# Nanobody substitutions against a Providencia helix-turn-helix transcriptional regulator

Target sequence: MHIAKKKNIYALLGNHLRKARVSKGLSGNELGSIIHLSQQQVSRYELGINKLSLDKLIEIVIFLDIDINEITKIIAKQVEYEKMS

Starting nanobody, numbered sequentially rather than by an antibody scheme: QVQLVESGGGLVQAGGSLRLSCAASGSILSIKDVGWYRQAPGKQRELVAAITKNGYILYADSVKGRFTLSRDNAKNTVYLQMNSLKPEDTAVYYCNVLRPGKYWGQGTQVTVSS

In silico complex, binder last:
């Protein structure tokens, strides 16, 4: 009996970015130094506590060589979820 | 395992230049995602420059505008041109592939005297 809760899109994106960072063998501090963020900012983005700007998302996607189709899938699922309300 | 060998370090006066090389030894593995790191005495190793397999290059703020990373795919070698060197650039420099489970070589010592 639980109403499905809306997922925080920034948490979903952040988790995907974290997995990509780990697959490149980078610490949060190392990623941050290259994309000009502190280790704490990287952590907050990966947890979805802070909302990632589009410009910063693009930079991270390019640097980590993230498949943009995976980002699109995350967004599409959120769109489908919103339509059910 | 990919073995990467750093070279080109040395002693240079402030304002000087050095060119570091990072070459794969014995393996046919292409150097694709490579990072240059440095570790100064008493400090944690830090990533200062990186190049992706698609040729996208990023620099840490501390070296941006002074260091230039390039890749020669024919020689399977990555270079770090370091210009306008400062005493705070003194460190052991390492290159490594961007993947989990890194193994670190000896590195190459860069010493910048004032």
């Amino acid at each position: 009996m639980h109403i499905a809760k809306k997922k925080n899109i920034y948490a979903l994106l952040g988790n995907h970015l974290r997995k990509a960072r780990v697959s490149k063998g980078l610490s949060g501090n190392e990623l941050g130094s290259i994309i000009h963020l502190s280790q704490q900012q990287v952590s907050r983005y990966e947890l979805g506590i802070n909302k990632l700007s589009l410009d910063k998302l693009i930079e991270i996607v390019i640097f980590l060589d993230i498949d943009i189709n995976e980002i699109t899938k995350i967004i599409a699922k959120q769109v489908e979820y919103e339509k059910m309300s | 395992q990919v073995q990467l060998v750093e070279s080109g370090g040395g002693l240079v006066q402030a304002g000087g230049s050095l060119r570091l090389s990072c070459a794969a030894s014995g393996s046919i593995l292409s150097i694709k995602d490579v990072g240059w790191y440095r570790q100064a005495p008493g400090k944690q190793r830090e990533l200062v420059a990186a190049i992706t397999k698609n040729g996208y290059i990023l620099y840490a703020d501390s070296v941006k505008g002074r260091f230039t990373l390039s890749r020669d795919n024919a020689k399977n070698t990555v270079y770090l041109q370091m210009n306008s060197l400062k005493p705070e650039d003194t460190a052991v420099y390492y290159c490594n592939v961007l993947r989990p489970g890194k193994y670190w070589g000896q590195g190459t010592q860069v010493t910048v005297s004032s």

All structures and binding outcomes here are computed predictions, not measurements.

## Design 1: I28D/K32Y/R99Q

Is I28D/K32Y/R99Q predicted to bind more strongly or more weakly than the starting nanobody?

Result: More strongly, so it becomes the running best. Binder positions 28 and 32, in CDR1, make no lasting target contact before or after. In CDR3, Gln99 keeps Arg99's hydrogen bond to target Lys24, which joins the two backbones. Binder Asn54 loses its hydrogen bond to target Asp65. These contacts do not explain the gain.

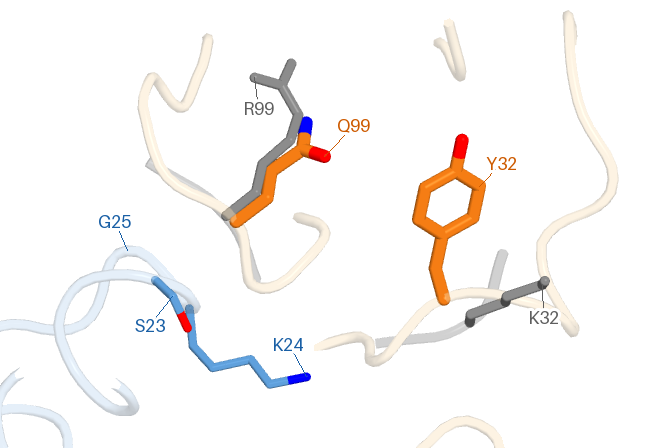
R99Q and K32Y with target Ser23, Lys24 and Gly25; old side chains are gray, new ones orange and target residues blue. These views use one predicted model apiece and draw its polar contacts as dashes; the text goes by what most predictions agree on, which may be fewer bonds.

## Design 2: Y56W/L98I/K102R

Does Y56W/L98I/K102R make the modelled binder stickier than the running best?

Result: No, far less sticky. In CDR2, Trp56 rests against target Ile62 as tyrosine did. In CDR3, Ile98 keeps leucine's contact with target Phe63 and adds Leu26. Arg102 retains lysine's hydrogen bond to the target's Gly25 backbone but trades the one to Lys24 for a salt bridge with Glu30. The contacts offer no clear cause, though the larger ring or differently branched side chain may fit poorly.

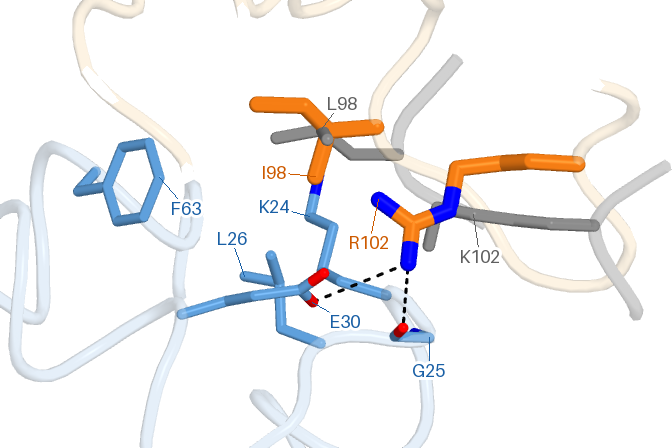
L98I and K102R with target Lys24, Gly25, Leu26, Glu30 and Phe63.

## Design 3: L98E/P100R

Evaluate L98E/P100R against the running best: is the predicted binder better, worse or equivalent?

Result: Much worse. Binder Leu98 lies against target Phe63, and Pro100 against target Ser23. The variant cannot be placed reliably, so its contacts are unknown. A charge beside an aromatic ring may be costly to bury, and losing proline may loosen CDR3.

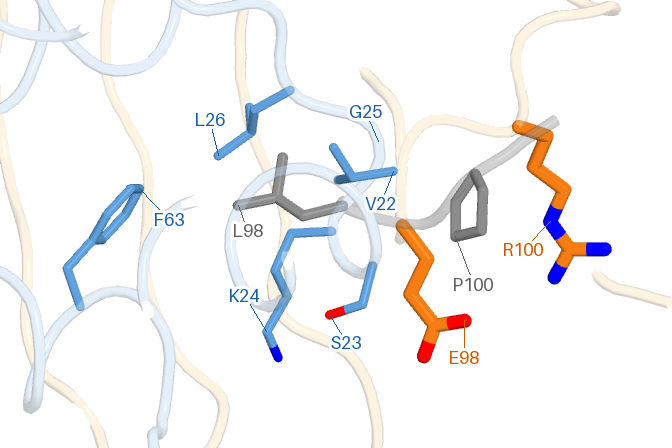
L98E/P100R laid onto the earlier design's pose, with target Val22 through Leu26 and Phe63.

## Design 4: G55D/I57A

Pick the word for the predicted binding of G55D/I57A relative to the running best: stronger or weaker?

Result: Stronger, and both substitutions carry forward. Neither CDR2 position holds a persistent target contact before or after. Between them, binder Tyr56 now reaches target Phe63, while framework Tyr37 leaves target Glu30. The substitutions may help indirectly, by adjusting how the loop presents Tyr56.

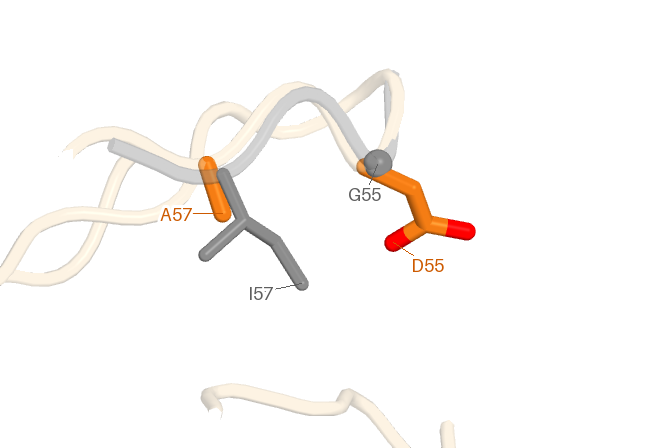
G55D/I57A, with no target residue near enough to draw.

## Design 5: T52N/K102R

Is T52N/K102R expected to be stickier than the running best?

Result: Yes, stickier, and it becomes the new running best. In CDR2, Asn52 keeps threonine's contact with target Phe63 and adds hydrogen bonds to the backbones of Ile62 and Phe63. Its amide plausibly suits the backbone groups exposed at this helix end. Arg102 exchanges lysine's hydrogen bond to target Gly25 for a salt bridge with Glu30. Binder Lys64 also meets target His36, and binder Leu98 meets target Leu26. This design cannot divide the credit between the substitutions.

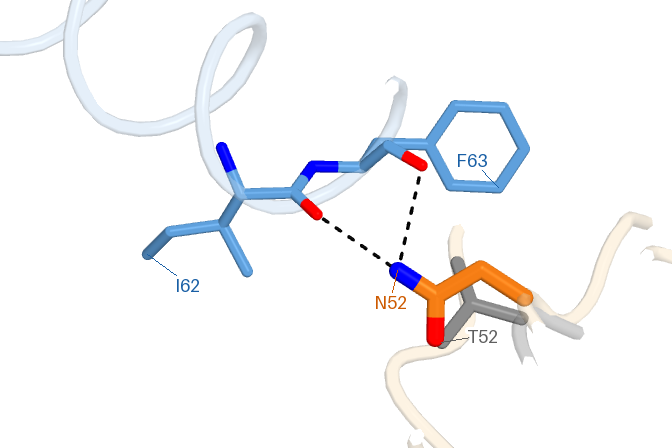
T52N with target Ile62 and Phe63.

## Design 6: Q99L/R102L

Compared with the running best, is Q99L/R102L a better, worse or equivalent binder in the prediction?

Result: About equivalent, so the running best stays. Leu99 preserves glutamine's backbone hydrogen bond to target Lys24, as arginine also does at this position. Leu102 gives up the salt bridge with target Glu30 and finds no stable replacement. That bridge may be worth little, as is common for ion pairs exposed to water.

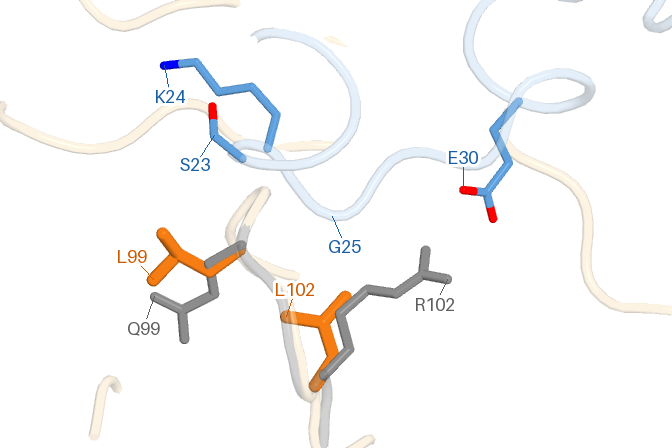
Q99L/R102L with target Ser23, Lys24, Gly25 and Glu30.

## Design 7: N52T/Y56N/L58M

Should N52T/Y56N/L58M be expected to bind more strongly or more weakly than the running best?

Result: Far more weakly. Thr52 still touches target Phe63 but lacks asparagine's hydrogen bonds. Asn56 keeps only Ile62 of tyrosine's target partners, losing Phe63. Also in CDR2, Met58 meets target Ile34, Glu59 and Phe63 just as leucine does. Binder Tyr59 and Lys64 both lose their hold on target His36. A looser grip around target Phe63 is a plausible cause.

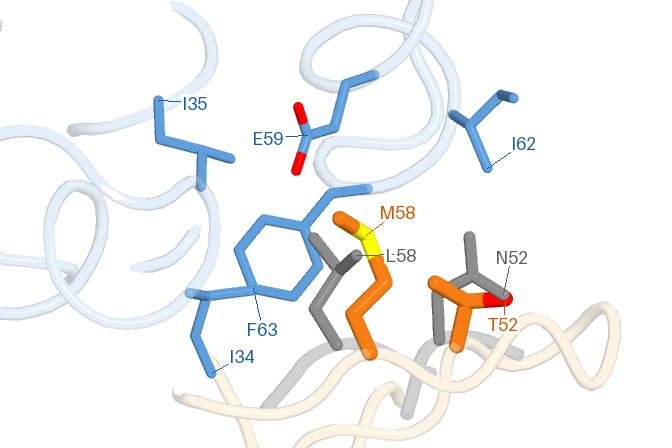
L58M and N52T with target Ile34, Ile35, Glu59, Ile62 and Phe63.

## Design 8: Y56N/L58Y/L98M

Does Y56N/L58Y/L98M make the running best stickier in the model?

Result: No, much less sticky. Asn56 only grazes target Ile62, where tyrosine covers both Ile62 and Phe63. Tyr58 hydrogen-bonds to the target's Phe63 backbone but loses leucine's contact with Glu59. Met98 keeps target Leu26 while leaving Lys24 and Phe63, and binder Asn52 also lets go of Phe63. The new hydrogen bond apparently cannot repay so much lost packing.

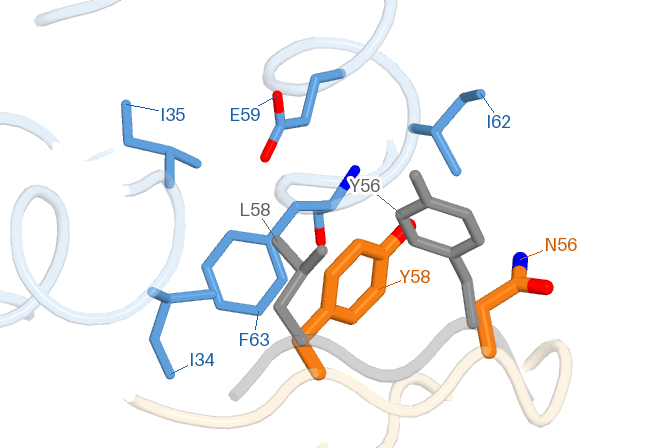
L58Y and Y56N with target Ile34, Ile35, Glu59, Ile62 and Phe63.

## Design 9: I51R/L58F

Judge I51R/L58F against the running best: better, worse or equivalent predicted binding?

Result: Far worse. In CDR2, Ile51 brushes target Phe63, whereas Arg51 has no consistent partner. Phe58 keeps target Ile34 and Phe63 and swaps Glu59 for Ile62, while binder Asn52 and Tyr56 lose Phe63. The ring may crowd its neighbours, or arginine may disturb the base of the loop.

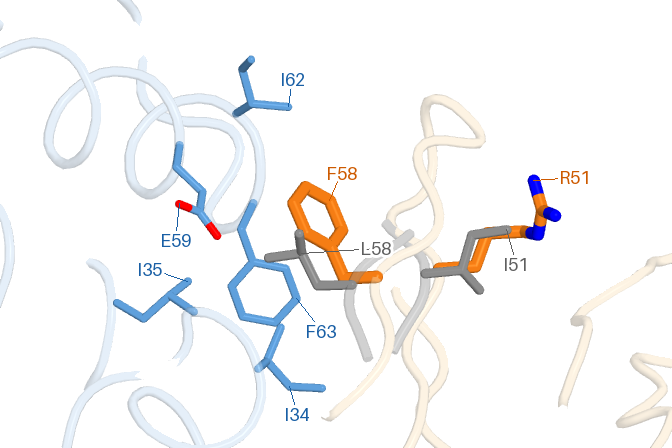
L58F and I51R with target Ile34, Ile35, Glu59, Ile62 and Phe63.

## Design 10: Y56F/L58Y/L98F

Which describes the computed binding of Y56F/L58Y/L98F beside the running best: stronger or weaker?

Result: Much weaker. Phe56 retains target Ile62 but loses Phe63. Tyr58 abandons target Glu59 and Phe63, lying against Ser33 and Ile34 and hydrogen-bonding to the Ser33 backbone. Phe98 exchanges target Lys24 for Ile34. In the framework, Tyr37 gains a hydrogen bond to target Glu30, but Leu47 loses Glu30 and its backbone bond to Ser33. The added bulk seems to shift the whole fit.

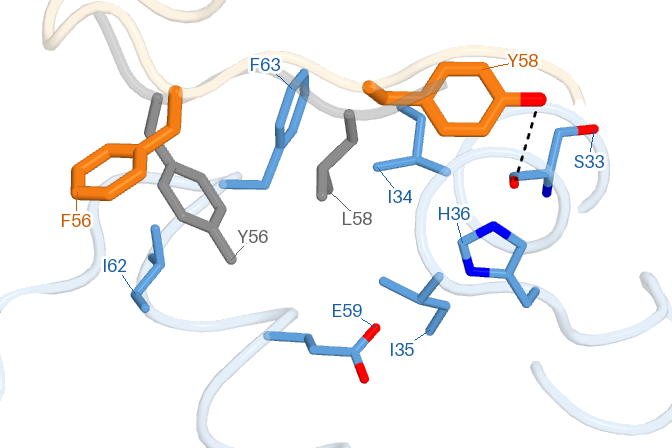
L58Y and Y56F with target Ser33 through His36, Glu59, Ile62 and Phe63.

## Design 11: I51F/L58V/Y59R

Is I51F/L58V/Y59R predicted to be stickier than the running best?

Result: No, far less sticky. Phe51, like isoleucine, only skims target Phe63. The shorter Val58 keeps target Ile34 and Phe63 but misses Glu59. In CDR2, Arg59 loses tyrosine's backbone hydrogen bond to target His36, leaving only faint contacts nearby. Binder Lys64 also leaves His36, and Asn52 no longer nestles against target Phe63. Valine may underfill leucine's space, and arginine may unsettle the strand.

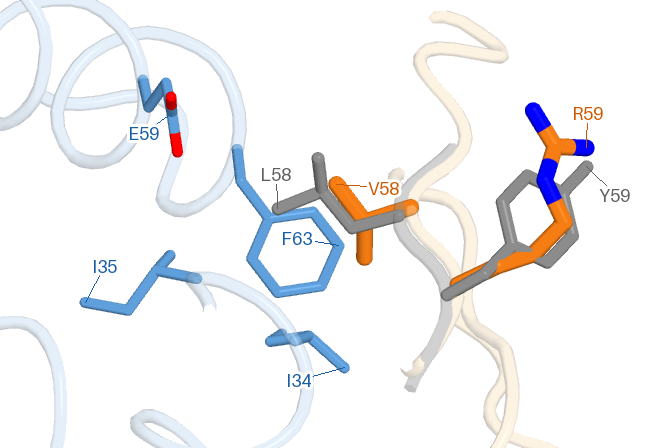
L58V and Y59R with target Ile34, Ile35, Glu59 and Phe63.

## Design 12: L58V/Y59V/L98F

Evaluate L58V/Y59V/L98F: does the model make it better than, worse than or equivalent to the running best?

Result: Much worse. Val58 again falls short of target Glu59, and Val59 loses the backbone bond to target His36. Phe98 keeps target Leu26 and Phe63 but again trades Lys24 for Ile34. Binder Leu47 loses its hydrogen bond to target Ser33, as in design 10. Phe98 is the substitution they share, so its ring may be displacing that edge of the interface.

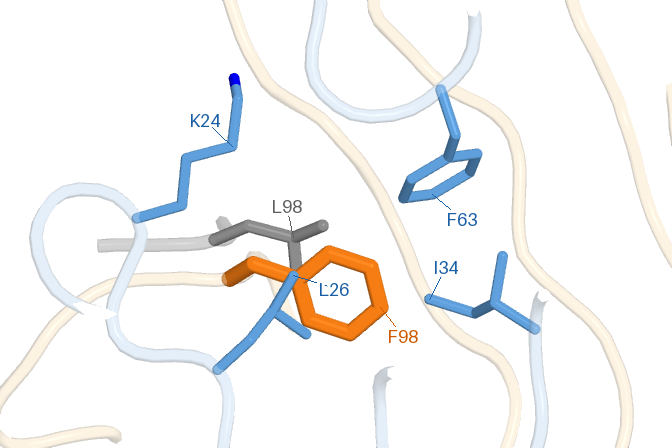
L98F with target Lys24, Leu26, Ile34 and Phe63.

## Design 13: Y56L/Y59K

Choose the word for the expected binding of Y56L/Y59K versus the running best: stronger or weaker?

Result: Far weaker. Leu56 touches target Ile62 and Phe63, as tyrosine does. Lys59 makes only glancing contacts with target Ser33, Ile34 and His36, and the backbone bond to His36 disappears. Arginine, valine and lysine all lose that bond, suggesting that binder Tyr59 holds its own backbone in position. Leucine may also be a poor substitute for the broad ring at 56.

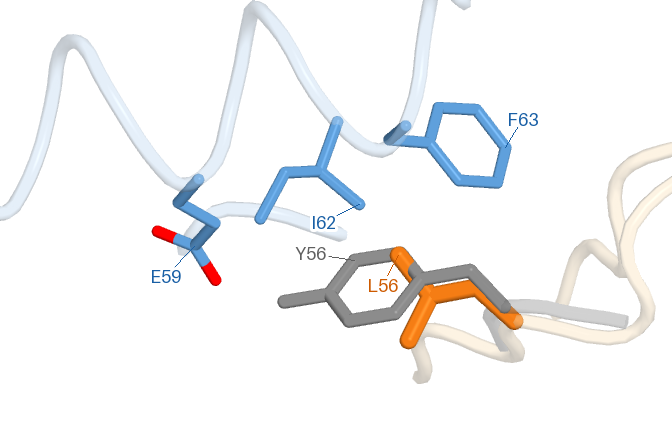
Y56L with target Glu59, Ile62 and Phe63.

## Design 14: D33Y/L58F

Does D33Y/L58F make the predicted binder stickier than the running best?

Result: No, much less sticky. In CDR1, Tyr33 replaces aspartate's salt bridge to target Lys24 with packing against Lys24, Leu64 and Asp65, plus hydrogen bonds to the backbone from Phe63 to Asp65. Binder Lys53 loses its salt bridge to target Asp65. Phe58 again swaps target Glu59 for Ile62, and binder Asn52 and Tyr56 again lose packing with Phe63. The repeat hints at crowding by Phe58, though the lost charge pairs may matter too.

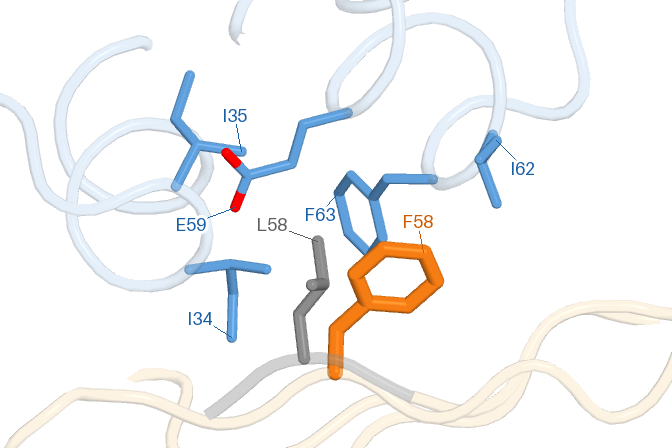
L58F with target Ile34, Ile35, Glu59, Ile62 and Phe63.

## Design 15: N52Y/Y56V

Rate N52Y/Y56V against the running best: better, worse or equivalent as a modelled binder?

Result: Far worse. Binder Asn52 hydrogen-bonds to the backbone of target Ile62 and Phe63, and Tyr56 leans on the same residues. The variant yields no trustworthy binding orientation, so explanations are tentative. Tyrosine may be too large for asparagine's niche, and valine too small to replace a ring.

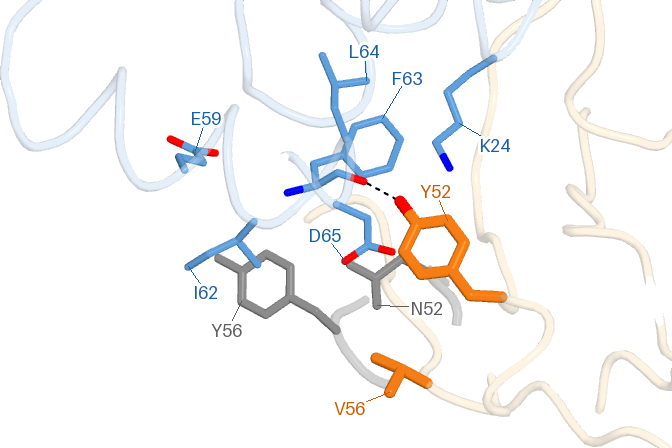
N52Y/Y56V laid out with target Lys24, Glu59 and Ile62 through Asp65.

## Design 16: I31D/R102K

Is the predicted binding of I31D/R102K stronger or weaker than that of the running best?

Result: Neither; it is about equal, and the running best stays. Binder position 31, in CDR1, remains without a regular target partner. Lys102 replaces the salt bridge to target Glu30 with a hydrogen bond to the Gly25 backbone. Together with design 6, this suggests that position 102 is tolerant and that T52N is the likelier source of design 5's gain, although it is never tested alone.

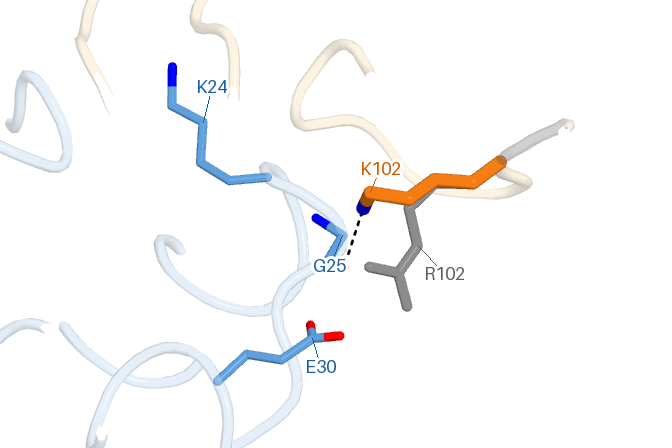
R102K with target Lys24, Gly25 and Glu30.

## The best design

Design 5 is the overall best, carrying I28D/K32Y/T52N/G55D/I57A/R99Q/K102R. It has a confidently modelled interface and is predicted to bind far better than the start.

Final sequence: QVQLVESGGGLVQAGGSLRLSCAASGSDLSIYDVGWYRQAPGKQRELVAAINKNDYALYADSVKGRFTLSRDNAKNTVYLQMNSLKPEDTAVYYCNVLQPGRYWGQGTQVTVSS

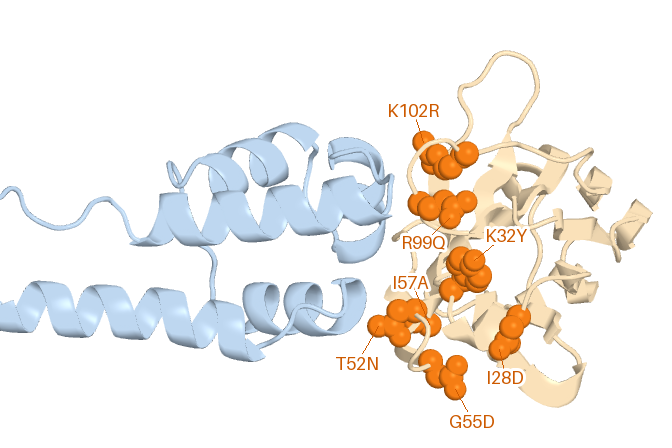
The final complex, with the target pale blue, the binder pale orange and side chains that differ from the start as orange spheres.

## What this target wants

The predictions favor a close, mostly hydrophobic fit around target Phe63 and nearby Leu26, Ile34 and Ile62. The binder supplies a small Ala50, an aromatic Tyr56 and medium-sized leucines at 47, 58 and 98. Every design replacing Tyr56, Leu58 or Leu98 is predicted to bind far worse, though each also changes something else.

Around this core, the predictions favor a compact amide at binder position 52 to bond with the target backbone, and tyrosine at 59 to support the bond to target His36. The best design also retains the salt bridges from binder Asp33 to target Lys24 and from binder Lys53 to target Asp65. Binder positions 99 and 102 appear permissive, and substitutions just outside the interface can accompany gains.

The predictions discourage larger rings at binder positions 52, 58 and 98, shorter side chains at 56 and 58, and charge at 59 or 98. Extra contacts do not appear to pay when they disturb the existing fit.